# Substitutions at the interface between a nanobody and a Moritella DUF3316 protein

The target is a DUF3316 domain-containing protein from Moritella, and the sequence used here may represent just one domain of it. The site is a mostly helical surface that combines acidic and amide side chains with leucines and a lysine.

Target sequence: MKTLILVTALTLSFQSLASPVREISSNTEIYIGITESRAEAYEQGVNTLQQLKLLTGNQAYKKLNLVNVSTVRNSVRVNDGRVYVDEFADADGSLKYQAKVKLSYSYKESGSNR

Starting nanobody (VHH) sequence: QVQLVESGGGMVQPGGSLRLSCAASGFKFSYYVMSWVRRAPGKGPEWVSYILSDGDSTIYADSVKGRFTISRDNAKNTLYLQMNSLKPEDTALYYCARLAPKGGRRFGYWGQGTQVTVSS

A model of the two together, with the target as the first chain:
Amino acid sequence: MKTLILVTALTLSFQSLASPVREISSNTEIYIGITESRAEAYEQGVNTLQQLKLLTGNQAYKKLNLVNVSTVRNSVRVNDGRVYVDEFADADGSLKYQAKVKLSYSYKESGSNR
Amino acid sequence: QVQLVESGGGMVQPGGSLRLSCAASGFKFSYYVMSWVRRAPGKGPEWVSYILSDGDSTIYADSVKGRFTISRDNAKNTLYLQMNSLKPEDTALYYCARLAPKGGRRFGYWGQGTQVTVSS
Repeated sequence: MKTLILVTALTLSFQSLASPVREISSNTEIYIGITESRAEAYEQGVNTLQQLKLLTGNQAYKKLNLVNVSTVRNSVRVNDGRVYVDEFADADGSLKYQAKVKLSYSYKESGSNR
Repeated sequence: QVQLVESGGGMVQPGGSLRLSCAASGFKFSYYVMSWVRRAPGKGPEWVSYILSDGDSTIYADSVKGRFTISRDNAKNTLYLQMNSLKPEDTALYYCARLAPKGGRRFGYWGQGTQVTVSS
């Protein structure tokens, strides 16, 4: 892994001087804690989505946990998303709810290695 | 029923420090972005800082970066602002604010404010 990163870094040096910047769009899912109420699950999810949309650059990079993504960290932007709430039952029959945020984000690729 | 009560303001000389607190009640504090906003004499509101619900993601206005630190204690429903290297330009009424979940960047609720005066 790190050896491939080093080779990539050398190639990036040449590409960064001459190549146009490529912008990539991708999606991710963020899971929220389990609640006893569907309304509470949506409240947490909506507030989480709104918080993520406040982040840009390195903060977005860190919050979205993009450690395995070859990206220019200060270029990360949160585009938009939707909140979903899953209903399920525990073994005792009680209903539980879990919000998740499906989120679109974009970033600039960190070099010529693609 | 949302209540935000600021405290910790006062008079301080340039270069001094103050720590503001905001006690929150009437809502699930840990769900929301919290913010400090200030209003200097003769000016409209100026955003100072945001802190996301996790307490680790912080965002600052350029005028206060490196001097002010926002923090929160979700167990105590309390927001803080540590202000160091204070300047006369920091003189303002400081408000604790909860960002409205709808309507984007507007503040939905804020307190009465606490006065910070920086003068020699």

All structures and changes in binding described here are predictions of a computational model rather than experimental observations. Residues are numbered sequentially along each chain, not by an antibody scheme. Each mutant is made from, and compared with, the incumbent, meaning the best design up to that point. Substitutions are always in the binder.

## 1. Y32D

Binder Y32, in CDR1, hydrogen-bonds to target E43 and lies against N47. With aspartate in its place, the mutant comes out behind in the prediction and is set aside. No reliable binding geometry emerges. The substitution probably both removes useful ring packing and brings a negative charge toward an acidic patch.

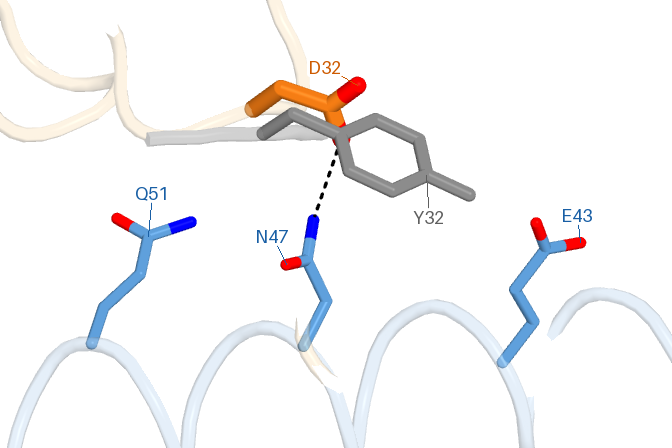
Y32D beside target E43, N47 and Q51, with the old side chain in gray, the new one in orange and target residues in blue. Each close-up shows one of several predicted models, with close polar atoms joined by dashes; some don't hold up in repeat predictions, and the text doesn't count them.

## 2. P101Q

Binder P101, in CDR3, only grazes target N47 and Q50. Glutamine leaves the modelled interaction essentially unchanged, and proline stays. The longer side chain also reaches target E43 and V46, but all its contacts are marginal, which may be why they add nothing.

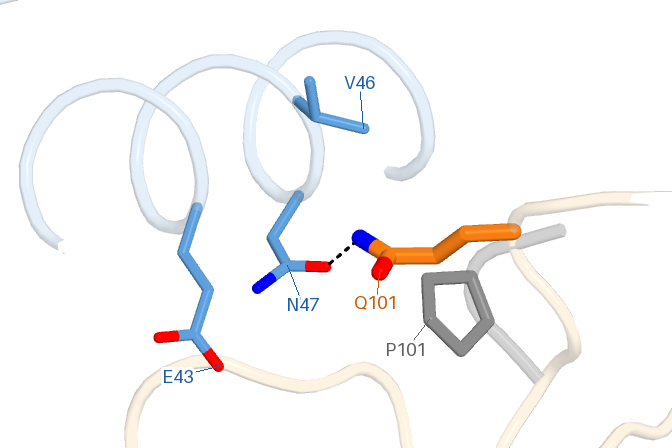
P101Q with target E43, V46 and N47.

## 3. Y31T

In CDR1, binder Y31 rests against target E40, E43 and Q44, hydrogen-bonds to E40 and Q44, and bonds through its backbone to Q51. The threonine mutant underperforms in silico and is dropped. It cannot be placed on the target with confidence, suggesting that a short, branched side chain fails to cover the surface the ring occupied.

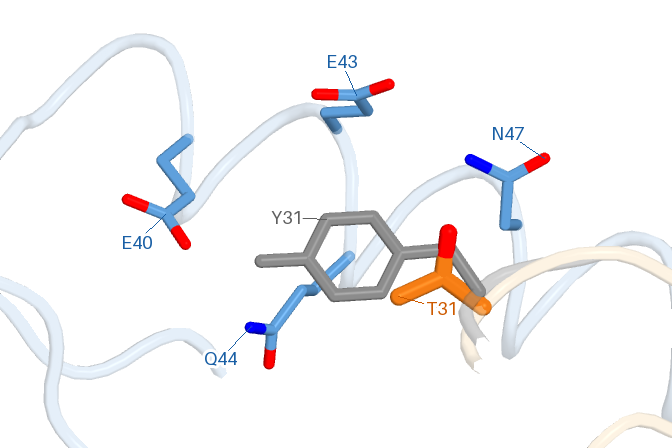
Y31T laid onto the incumbent's pose, with target E40, E43, Q44 and N47.

## 4. Y31Q+S53N

This mutant replaces the binder ring lying on target E40, E43 and Q44, together with S53 in CDR2, which hydrogen-bonds to target Q51 through backbone and side chain. The modelled interaction gets weaker, so neither substitution is kept. The binding mode is uncertain. Amides can form hydrogen bonds but may have the wrong shape here, although the two effects cannot be separated.

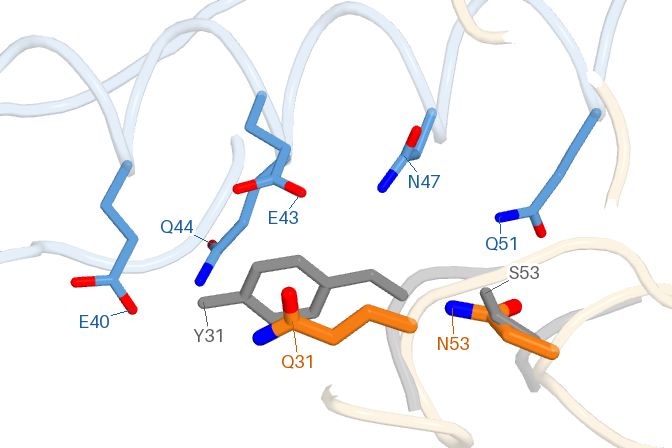
Y31Q+S53N with target E40, E43, Q44, N47 and Q51.

## 5. Y31S

Serine at binder position 31 retains a hydroxyl but removes the ring that covers target E40, E43 and Q44. The substitution is predicted to destabilize the complex and is discarded. As with threonine, no dependable pose results, so a hydroxyl alone seems a poor replacement for aromatic packing.

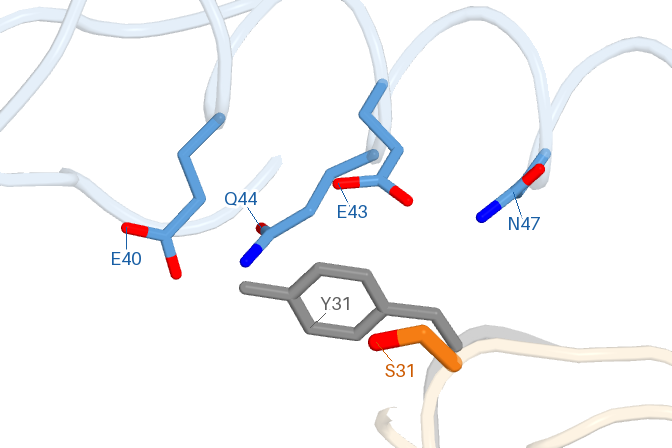
Y31S near target E40, E43, Q44 and N47.

## 6. Y31F+A100S

Binder Y31, a hydrogen-bond partner of target E40 and Q44, loses its hydroxyl, while A100 in CDR3, which has no persistent target contact, gains one. The mutant comes out ahead in the prediction and becomes the incumbent.

F31 preserves the packing on target E40, E43 and Q44 and the backbone bond to Q51, while binder S100 remains unengaged. The lost hydrogen bonds thus appear dispensable, perhaps because they scarcely repay the cost of stripping water from the hydroxyl. This comparison cannot assign the gain to either substitution.

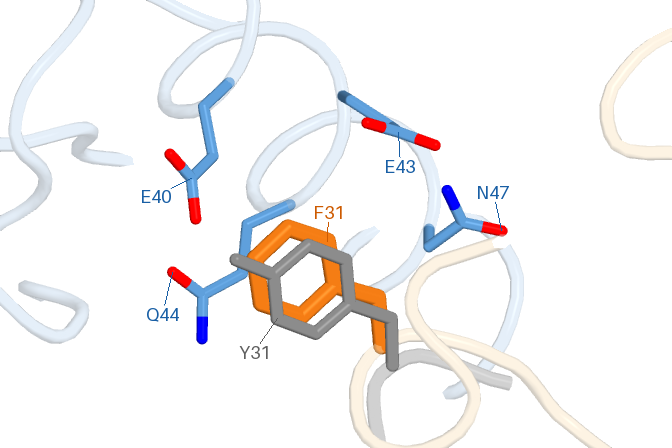
Y31F against target E40, E43, Q44 and N47.

## 7. V33W

Binder V33, in CDR1, sits against target Q51 and L54. Tryptophan here makes the modelled interaction weaker, and valine is retained. W33 touches the same partners, but binder F31 loses its packing on target E43. The bulky indole plausibly nudges the loop out of position.

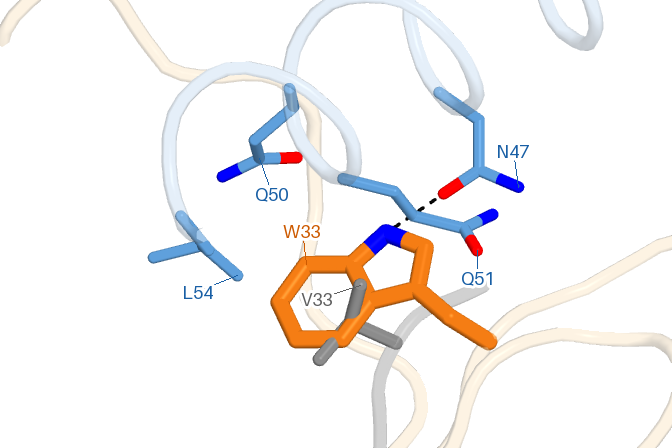
V33W with target N47, Q50, Q51 and L54.

## 8. F31H

Histidine replaces binder F31, whose ring contacts target E40, E43 and Q44. The mutant falls far behind in the prediction and is rejected. Its placement on the target is unresolved. Aromaticity alone is apparently insufficient, with the smaller, more polar imidazole offering less hydrophobic surface than a phenyl ring.

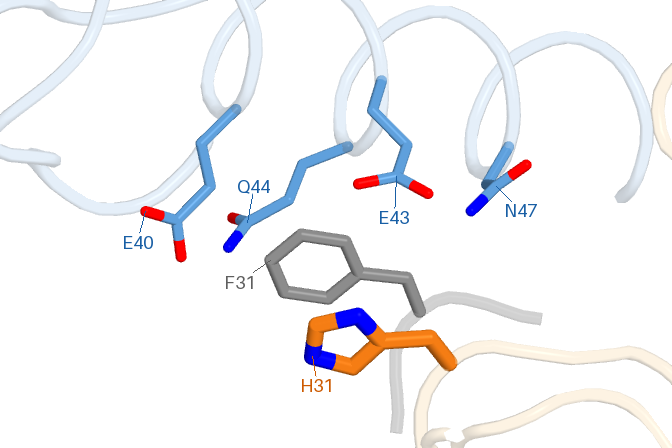
F31H beside target E40, E43, Q44 and N47.

## 9. V33L

Binder V33, in contact with target Q51 and L54, is lengthened to leucine. This is predicted to stabilize the complex, and L33 is carried forward. It packs against target Q51 but no longer L54, so the contacts do not explain the gain. Leucine may simply fit the space better than either valine or tryptophan.

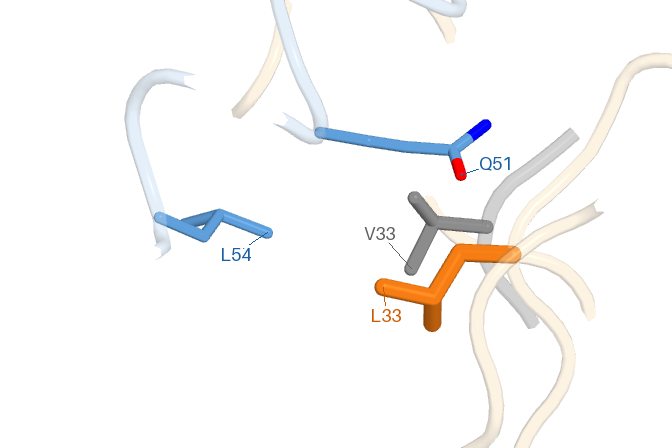
V33L with target Q51 and L54.

## 10. L52I+D54N

In CDR2, binder L52 leans on target Q51 and L55, and binder D54 forms a salt bridge with target K63. With isoleucine and asparagine, the modelled interaction gets much weaker, and the incumbent stands. No trustworthy pose is obtained. Asparagine lacks the charge for a salt bridge, and isoleucine branches closer to the backbone; either could be responsible.

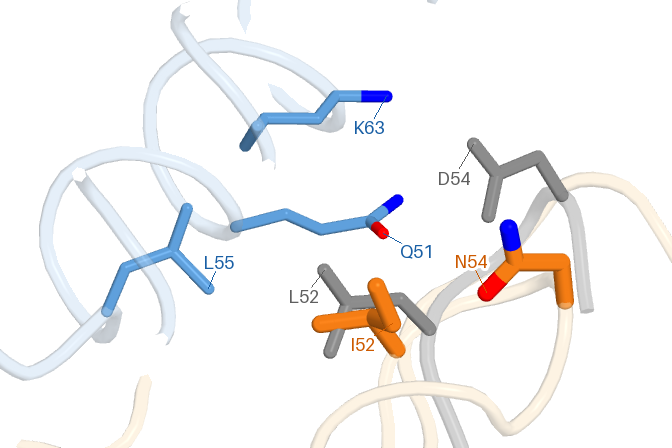
L52I+D54N with target Q51, L55 and K63.

## 11. F31Y+K102T

Binder F31, lying on target E40, E43 and Q44, reverts to tyrosine, and K102 in CDR3, which brushes target Q50, becomes threonine. The pair underperforms in silico and is not adopted.

Y31 keeps the packing and adds a hydrogen bond to target E40, while binder T102 stays peripheral. The result is consistent with a preference for phenylalanine, although removing a lysine near an acidic surface could also matter.

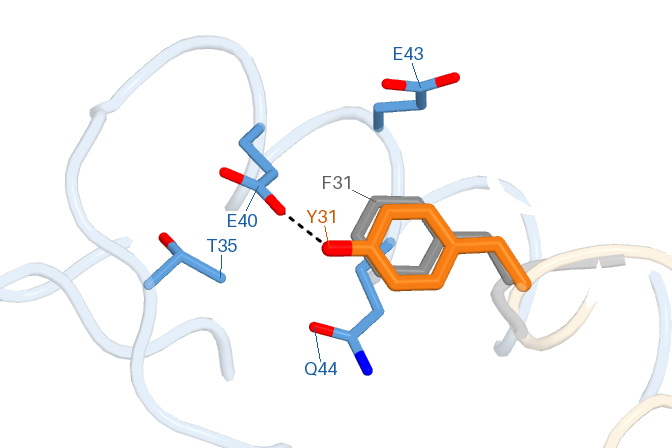
F31Y with target T35, E40, E43 and Q44.

## 12. Y32L+L33Q

Adjacent CDR1 residues change together: binder Y32, which bonds to target E43 and contacts N47, and binder L33, which rests on target Q51. The combination is predicted to destabilize the complex severely and is dropped. The model finds no convincing arrangement. Loss of the phenol, added polarity at position 33, or both may undermine the loop's fit.

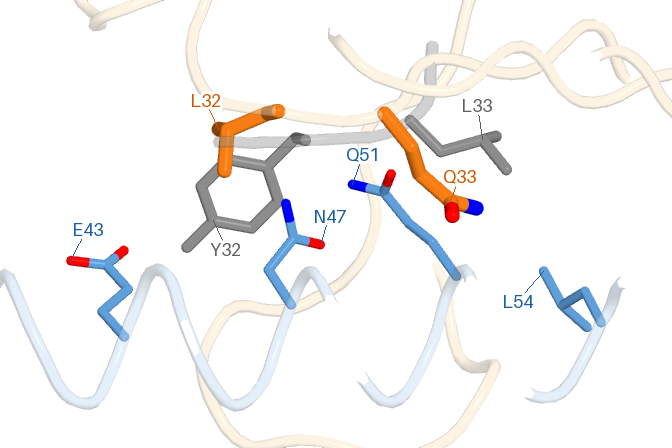
Y32L+L33Q with target E43, N47, Q51 and L54.

## 13. Y32A+I59D

Alanine truncates binder Y32, the partner of target E43 and N47, while aspartate replaces binder I59, a CDR2 residue packed against target Q59. The mutant comes out far behind in the prediction, leaving the incumbent in place.

A32 only skims target Q51, and D59 hardly reaches target Q59. Binder K28 gains packing and a salt bridge with target E43, and binder F31 gains contact with target N47, but these apparently cannot offset the losses in both loops.

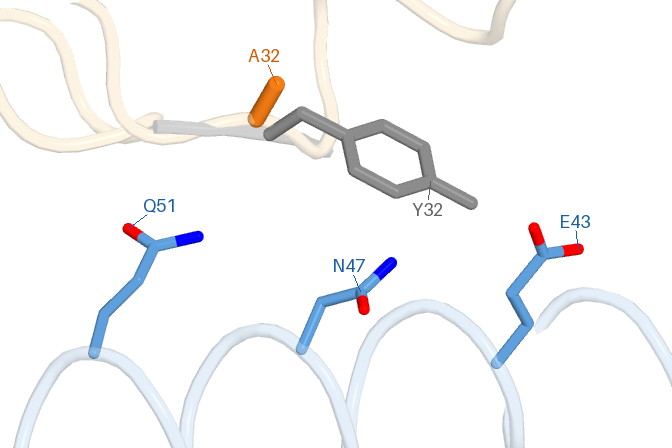
Y32A near target E43, N47 and Q51.

## 14. L52F

Binder L52, which contacts target Q51 and L55, is enlarged to phenylalanine. The mutant draws about level in the prediction, so leucine remains. F52 meets the same partners, suggesting that this position accommodates a larger hydrophobic group without profiting from it.

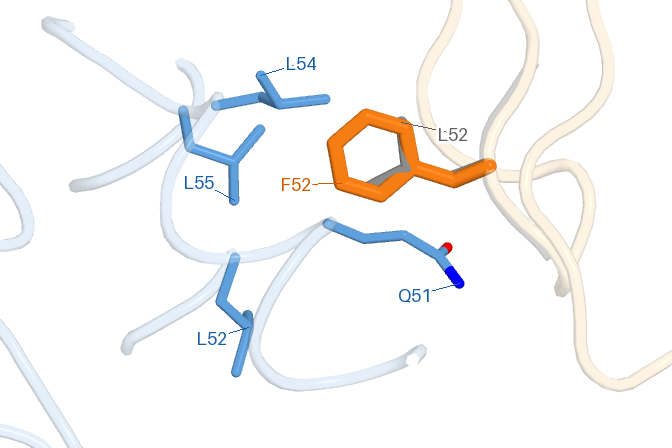
Binder L52F with the target's Q51, L52, L54 and L55.

## 15. Y50D+S57T

Both positions lie in CDR2, where binder Y50 has no lasting target contact and binder S57 lightly touches target Q59. The modelled interaction gets stronger, and both substitutions enter the incumbent.

T57 now packs against target L55, a leucine that should suit threonine's extra methyl group. Binder D50 makes no steady contact, but an indirect contribution cannot be excluded because neither substitution is tested alone.

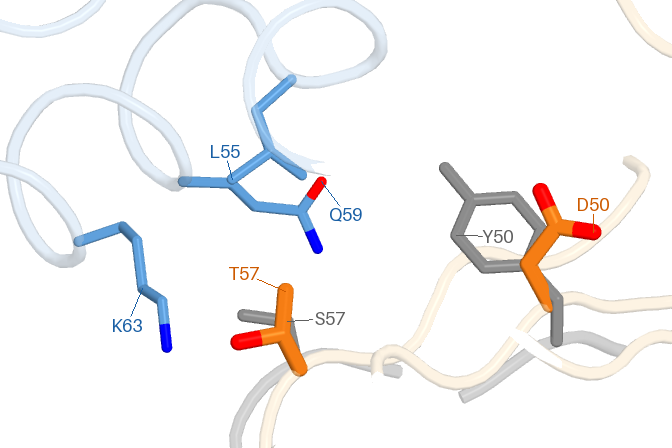
Y50D+S57T with target L55, Q59 and K63.

## 16. G108D

Binder G108, in CDR3, has no sustained contact with the target. The aspartate mutant outperforms the incumbent in silico and replaces it. D108 is equally unengaged, so direct contacts offer no explanation. Replacing glycine may restrict the loop's flexibility, but this is conjecture.

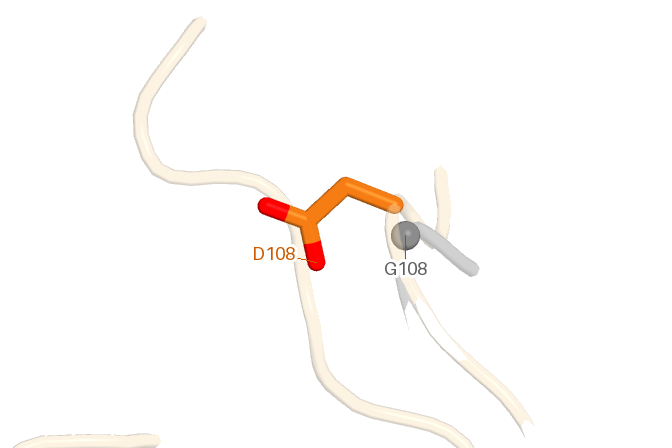
G108D, with no target residue close enough to be drawn.

## 17. K28Y

Binder K28, in CDR1, lies against target E40 and forms a salt bridge with it. Tyrosine leaves the predicted stability of the complex about the same, and lysine is kept. Y28 maintains the packing without the ion pair, so either the bridge contributes little or the ring compensates for it.

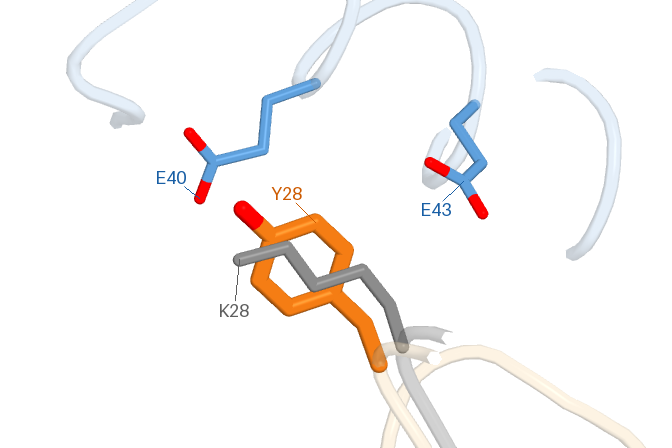
K28Y beside target E40 and E43.

## 18. Y32L+P101Q

In the incumbent, binder Y32 hydrogen-bonds to target E43 and packs against E43 and N47, while binder P101 grazes target V46, N47 and Q50. Substituting leucine and glutamine makes the modelled interaction weaker, and neither is retained.

L32 holds only target N47. Binder Q101 hydrogen-bonds to target N47 and makes a backbone bond with Q50, and binder K28 gains a salt bridge to target E43, but binder T58 loses its backbone bond to target Q59. Since P101Q alone is neutral in an earlier background, loss of the tyrosine is the likelier cause.

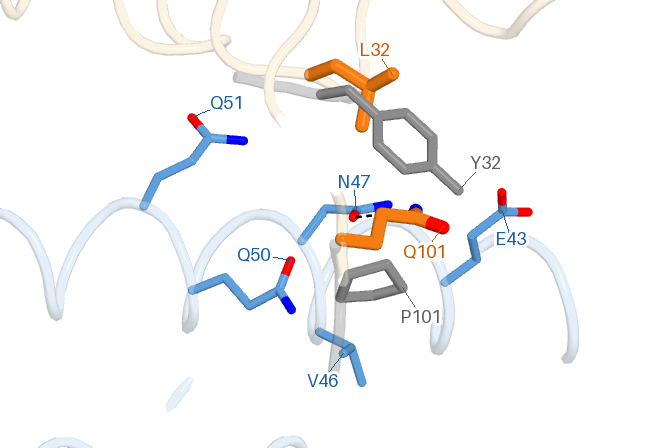
Y32L+P101Q with target E43, V46, N47, Q50 and Q51.

## 19. F31N+D54Y

Asparagine replaces binder F31, the ring on target E40, E43 and Q44, and tyrosine replaces binder D54, the ionic partner of target K63. The mutant underperforms in silico by a wide margin and is discarded. It has no well-defined bound pose. Nonpolar packing and charge pairing are presumably lost together, and their shares in the result are unknown.

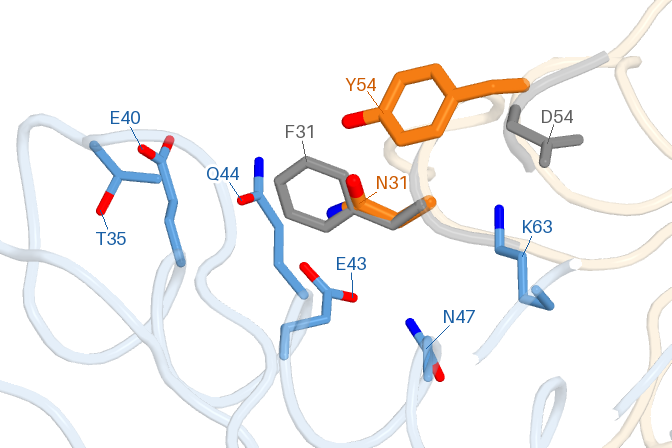
F31N+D54Y with target T35, E40, E43, Q44, N47 and K63.

## The final design and the target's preferences

The best design overall is mutant 16, which carries Y31F+V33L+Y50D+S57T+A100S+G108D. It comes out far ahead of the starting nanobody in the prediction, and its interface is modelled with confidence.

Final sequence: QVQLVESGGGMVQPGGSLRLSCAASGFKFSFYLMSWVRRAPGKGPEWVSDILSDGDTTIYADSVKGRFTISRDNAKNTLYLQMNSLKPEDTALYYCARLSPKGGRRFDYWGQGTQVTVSS

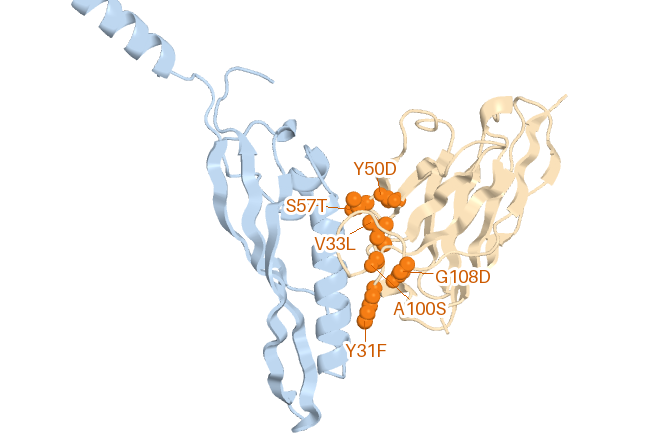
The final complex, with the target in pale blue, the binder in pale orange and side chains that differ from the start as orange spheres.

The predictions favor an interface carried mainly by CDR1 and CDR2. In CDR1, they favor phenylalanine at binder position 31, lying across target E40, E43 and Q44: even polar side chains offer methylene groups on which a nonpolar ring can rest. Position 32 suits tyrosine, which combines packing with a hydrogen bond to target E43, and position 33 suits a medium-sized aliphatic residue, preferably leucine, against target Q51. Position 28 accepts lysine or tyrosine.

In CDR2, the favored design has leucine at 52, where phenylalanine is tolerated, serine at 53 bonding to target Q51, and aspartate at 54 facing target K63. Binder T57 meets target L55, binder T58 makes a backbone bond to target Q59, and L99 in CDR3 covers target L54. Support for binder S53, D54 and T57, as for the noncontacting D50 and S100, comes only from paired substitutions, and T58 and L99 are never varied. Binder D108 is favored on its own despite making no steady contact.

The predictions argue against small or polar residues at 31, loss of tyrosine at 32, tryptophan-sized bulk at 33 and, less certainly, removal of the charge at 54. In these models, extra hydrogen bonds and salt bridges elsewhere do not rescue mutants that give up the ring at 32, so well-fitted aromatic packing in CDR1 is the first feature to preserve.